Researcher: The target is the SCD domain of human cohesin subunit SA-1.

Target sequence: FVHRYRDAIAEIRAICIEEIGVWMKMYSDAFLNDSYLKYVGWTLHDRQGEVRLKCLKALQSLYTNRELFPKLELFTNRFKDRIVSM

Starting minibinder: SEEEKREILREHRSIARQRIKILRSALEELDEIAEENPDDEEVQKTVRENKRQIRKFIRMFNDFLRIIAEKLQ

Predicted starting complex, target first:
Amino acid sequence: FVHRYRDAIAEIRAICIEEIGVWMKMYSDAFLNDSYLKYVGWTLHDRQGEVRLKCLKALQSLYTNRELFPKLELFTNRFKDRIVSM
Amino acid sequence: SEEEKREILREHRSIARQRIKILRSALEELDEIAEENPDDEEVQKTVRENKRQIRKFIRMFNDFLRIIAEKLQ
Repeated sequence: FVHRYRDAIAEIRAICIEEIGVWMKMYSDAFLNDSYLKYVGWTLHDRQGEVRLKCLKALQSLYTNRELFPKLELFTNRFKDRIVSM
Repeated sequence: SEEEKREILREHRSIARQRIKILRSALEELDEIAEENPDDEEVQKTVRENKRQIRKFIRMFNDFLRIIAEKLQ
């Protein structure tokens, strides 16, 4: 029972991080900031691989846009070892 | 185009509202689970942890809805 509910919550976490990634890319002025990036960085350590994969894909999508690099600079320096090891 | 951007905003507003509804329903289900297992501390701990995470997502989606409303004004 508890294990099955944890799987459902993981699926919800994956969907939510995917949508947050869309917000940060579409509306970077409002969402690409330390508050939301901190949540992304925390989610890179999620217990569920599906959540981590969705989180990594959202992050990779942000780095394909060179205009966003200045806003991503502190995050890159803080989490570069984690990003490389993944 | 600006009209395409506004349609995309409306679409994601609808998605956010749907996600909040699902998250609130999950809170209700967790409350029922806790009520059905009042003496099981592992269940109580799991429910508390999941509710905390769900509330955080609800706050994030509410922030998103607020910002979208401003952009659609």

Modeller: The structures and the effect of every mutation are inferred from computer predictions, not measured.

Researcher: What does E29I do in the binder's first helix?

Modeller: It is predicted to be tolerated, with no clear gain. Glutamate only grazes target Y5, whereas isoleucine rests against it. Neighbouring binder L30 loses its own contact with that tyrosine, so one hydrophobic contact may simply replace another. The starting sequence remains the working design.

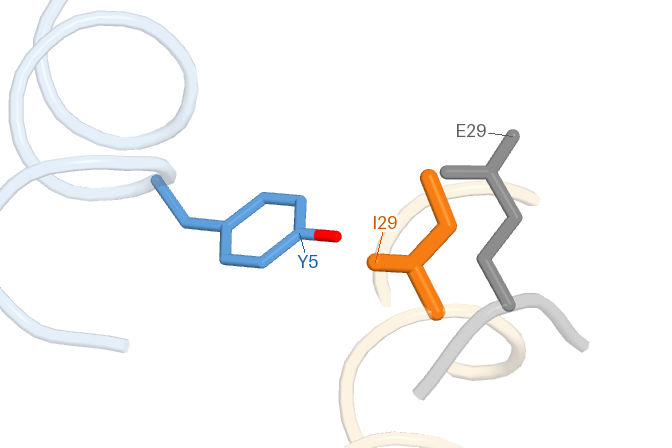
E29I beside target Y5, with the old side chain gray, the new one orange and the target residue blue. The close-ups each come from a single predicted structure, whose polar contacts are dashed; the description keeps to bonds found in a majority of the models.

Researcher: And H12F/R19K in the first helix, together with K56R in the second?

Modeller: This mutant ranks worse and is dropped. Binder H12, R19 and K56 originally lie against target M26, I15 and Y39, respectively. The mutant cannot be placed reliably on the target, so its contacts offer no explanation.

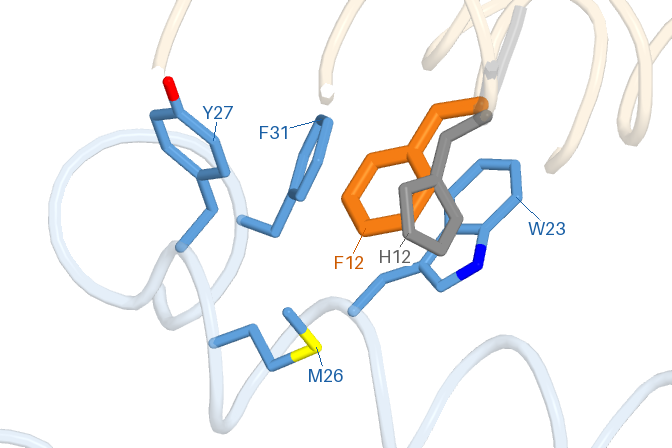
H12F with target W23, M26, Y27 and F31, the old binder overlaid on the new pose.

Researcher: What about V43I alone, in the second helix?

Modeller: It probably ranks worse, and is not kept. Either side chain only brushes target V2. Binder I33 loses target F1, while binder L30 and T46 gain target I9 and Y5, leaving no obvious cause.

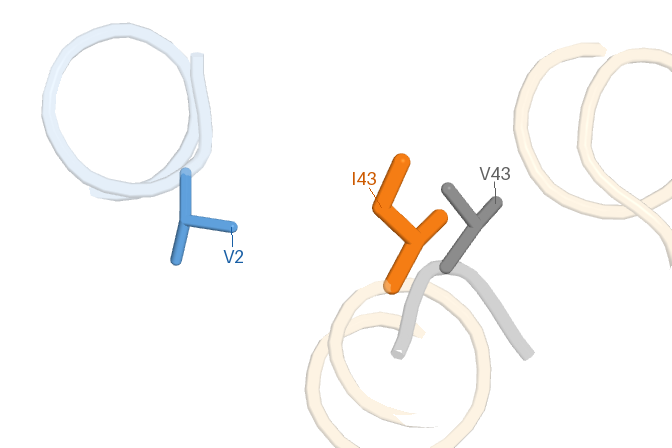
V43I beside target V2.

Researcher: How does I15Y/E42F/K56N fare, across both helices?

Modeller: It ranks about the same, so the working design stays. Binder E42 hardly reaches target R6, while the new phenylalanine settles against target F1 and V2. However, I15Y gives up a marginal contact with target E19, and K56N loses target Y39. The gains and losses may cancel.

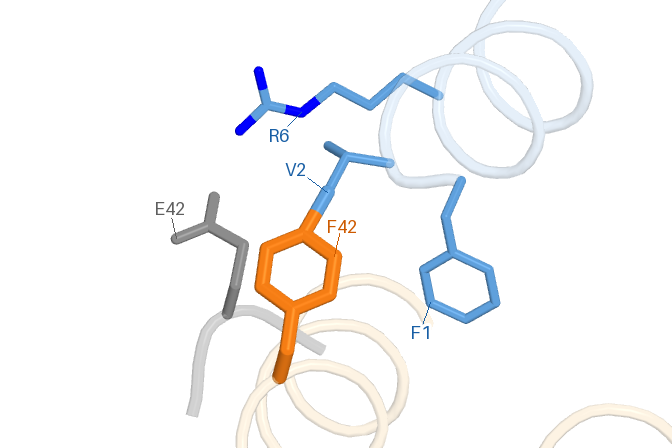
E42F with target F1, V2 and R6.

Researcher: What if H12F/V43I comes with F64G in the second helix?

Modeller: That mutant is predicted to bind better and becomes the working design. Where histidine meets only target M26, binder F12 also reaches target W23 and F31. Binder F64 previously covers target W23, Y27 and F31; glycine gives these up and makes a backbone hydrogen bond to target Y36. Binder I43 now sits against target V2. Removing one large ring may make room for another on this aromatic patch, though no mutation can be credited separately.

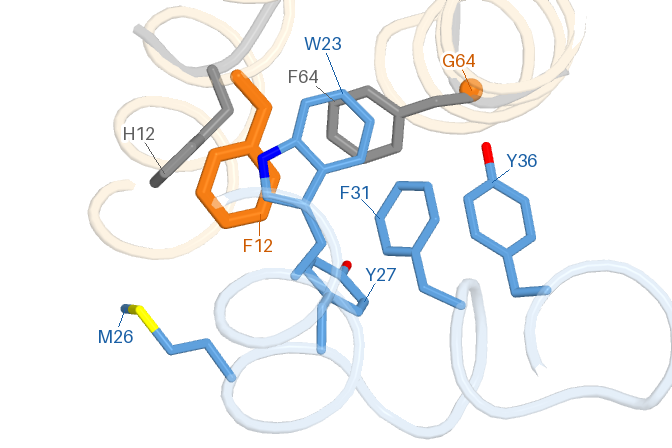
H12F/F64G with target W23, M26, Y27, F31 and Y36, the old binder overlaid on the new pose.

Researcher: From there, what does F12L/I43V/M60Q do?

Modeller: It is predicted to be severely damaging and is discarded. No dependable bound arrangement emerges. In the working design, F12 lies on the aromatic patch, I43 meets target V2, and second-helix M60 nestles among target I20, Y36 and Y39. Shrinking the first two and making the third polar plausibly weakens hydrophobic packing, but their shares are unknown.

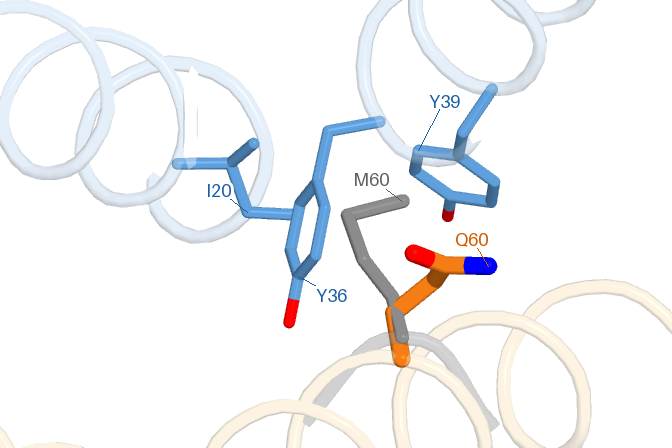
M60Q with target I20, Y36 and Y39.

Researcher: And K45Q/Q53R/F57V, all in the second helix?

Modeller: The combination is computed to be unfavorable and is not kept. Binder position 45 has no lasting target contact either way. Binder Q53 only skims target R13 and D46; arginine forms a salt bridge with D46 but crowds the target's positive R13 and R47. F57V retains target R13 and C16 while losing I17. Charge repulsion may contribute, although it isn't isolated here.

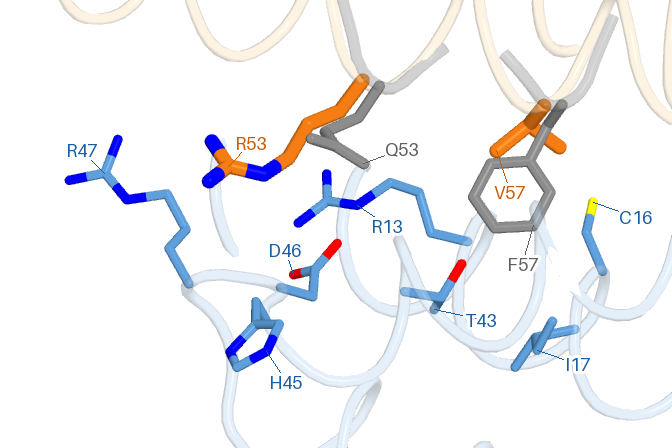
Q53R/F57V with target R13, C16, I17, D46 and R47.

Researcher: What about I67M, farther along that helix?

Modeller: It is predicted to bind worse, so isoleucine stays. The side chain trades target F31 for the much smaller A30, and binder I22 and L23 lose target I12. New contacts, including a salt bridge from binder R19 to target E19, apparently don't repay that lost packing.

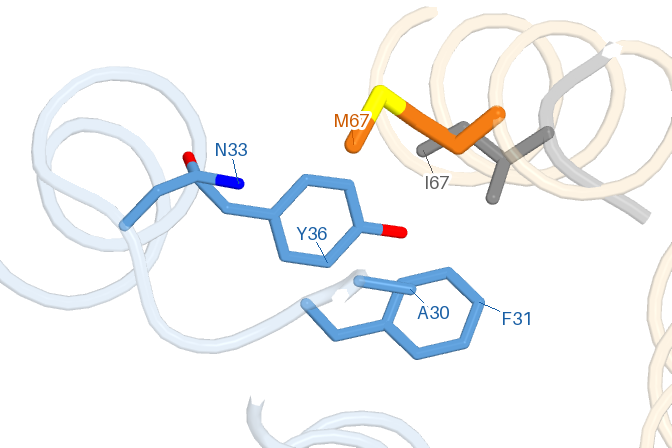
I67M with target A30, F31, N33 and Y36.

Researcher: How does I33M in the first helix compare?

Modeller: It is computed to be about neutral and is not adopted. Isoleucine contacts target F1 and Y5, while methionine keeps only Y5. The F1 contact may be dispensable, or shifts elsewhere may compensate.

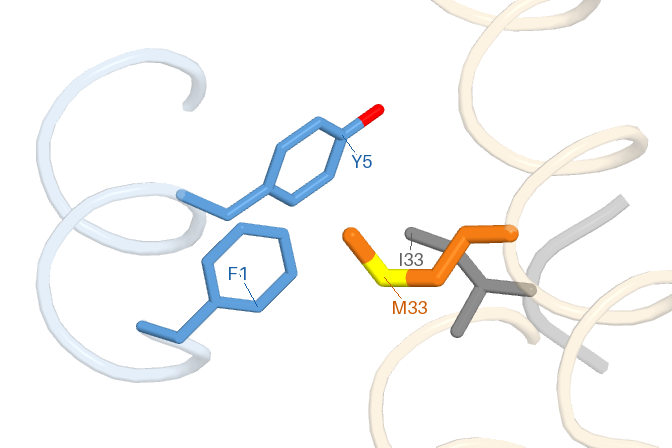
I33M with target F1 and Y5.

Researcher: What happens with F57E/G64Y/I67W in the second helix?

Modeller: The mutant ranks far worse and is set aside. Beforehand, binder F57 lies against target R13, C16 and I17, binder G64 hydrogen-bonds to target Y36, and binder I67 meets target F31. The mutant's placement is too uncertain to read. Large rings may obstruct the helix's close approach, and glutamate may suit a partly hydrophobic site poorly.

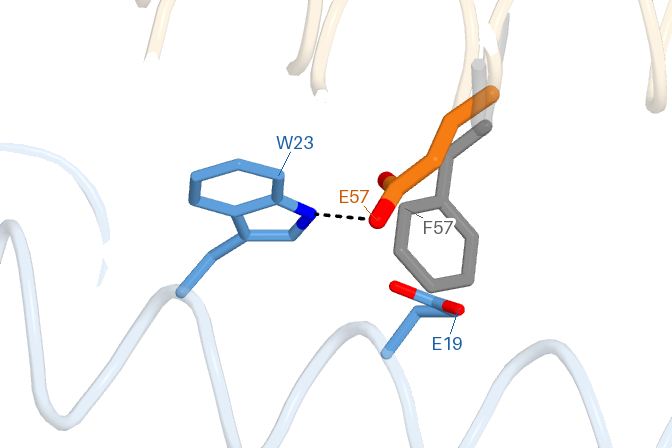
F57E with target E19 and W23, the old binder overlaid on the new pose.

Researcher: And F57N by itself?

Modeller: It is predicted to be tolerated, ranking about level, and the working design keeps phenylalanine. Asparagine holds target C16 but loses R13 and I17, while binder M60 gains target C16 and binder T46 hydrogen-bonds to target R6. The ring thus seems dispensable, so its loss alone is unlikely to explain the mutants containing F57V or F57E.

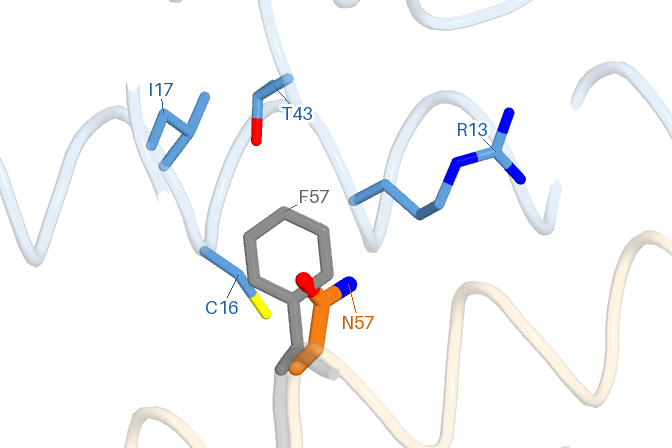
F57N with target R13, C16, I17 and T43.

Researcher: What does K56R do alone, next door?

Modeller: It is predicted to be advantageous and joins the working design. Lysine leans on target W42, whereas arginine spans both Y39 and W42. The charge is unchanged, so the broad, flat guanidinium group probably fits these aromatic rings better. Binder E29 also gains a hydrogen bond to target Y5.

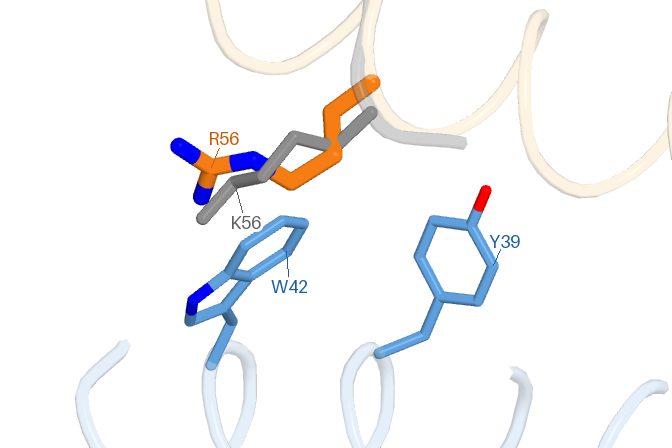
K56R with target Y39 and W42.

Researcher: How about L23Y in the first helix?

Modeller: It is predicted to bind far worse, so leucine stays. Binder L23 fits against target I12 and C16, and with tyrosine there is no trustworthy model of the complex. The site is probably too tight for a larger ring with a polar hydroxyl.

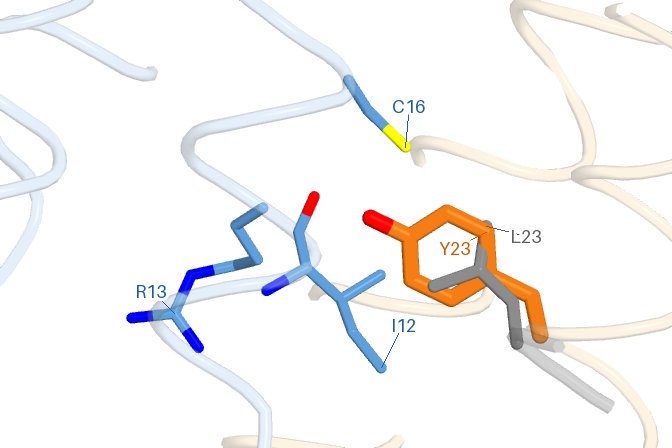
L23Y with target I12, R13 and C16.

Researcher: And I15A/R19K in the first helix, with N50D in the second?

Modeller: This mutant ranks far better and becomes the working design. Binder N50 only grazes target I9 and R13; aspartate rests on I9 and forms salt bridges with target R13 and R47. R19K firms up faint contacts with target I15 and C16 and pairs with target E19. Binder position 15 still touches that glutamate as alanine. Matching charges on both helices is a plausible explanation, though the contributions aren't separated.

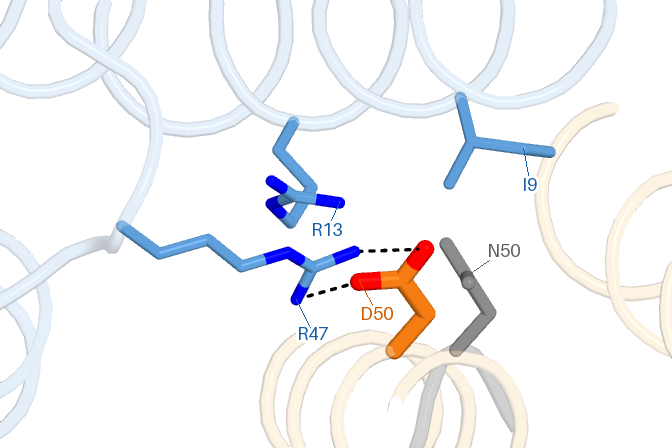
N50D with target I9, R13 and R47.

Researcher: What does N37I do in the binder's connecting loop?

Modeller: It ranks about the same and is not carried forward. Asparagine has no persistent target contact, and isoleucine only just reaches target V2, probably too peripheral a contact to matter.

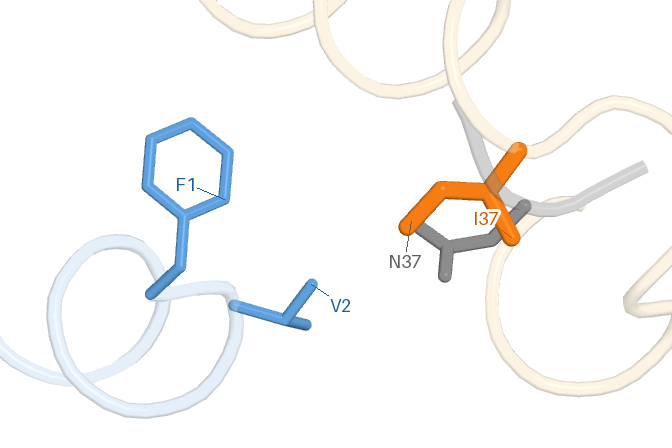
N37I with target F1 and V2.

Researcher: Which design is best overall?

Modeller: The one carrying H12F/I15A/R19K/V43I/N50D/K56R/F64G, which is predicted to bind far better than the start, with a confidently modelled interface.

Final sequence: SEEEKREILREFRSAARQKIKILRSALEELDEIAEENPDDEEIQKTVREDKRQIRRFIRMFNDGLRIIAEKLQ

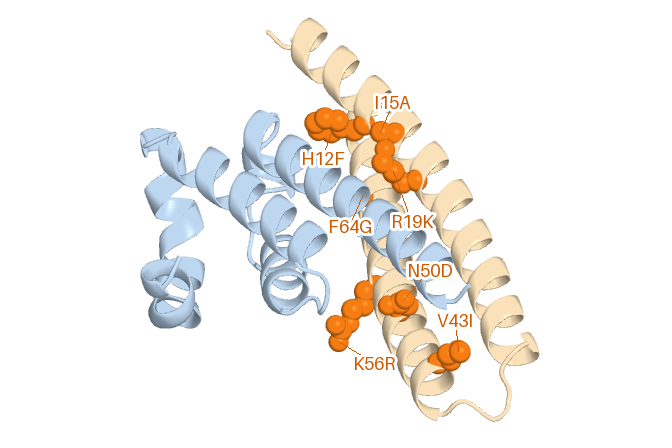
The final complex, with the target pale blue, the binder pale orange and side chains that differ from the start as orange spheres.

Researcher: So what does this target want from a binder?

Modeller: The predictions favor a closely fitted hydrophobic face. Binder F12 covers target V22, W23 and F31, binder L23 meets target I12 and C16, binder M60 sits among target I20, Y36 and Y39, and binder I67 contacts target F31 and Y36. Binder F61 also lies on target C16 and W23, but is never varied.

Around that face, they favor an acid at binder position 50 for target R13 and R47, lysine at binder 19 for target E19, and arginine at binder 56 for target Y39 and W42. Context matters: H12F/R19K/K56R ranks worse in the starting design, yet all three appear in the best one, perhaps because glycine at binder 64 makes room.

The predictions argue against tyrosine at binder 23 and methionine at binder 67. Less certainly, since these come in combinations, they disfavor glutamine at binder 60, a positive charge at 53, and large rings at 64 and 67 together. Extra hydrophobic residues at binder 29, 37 or 42 bring no clear predicted benefit.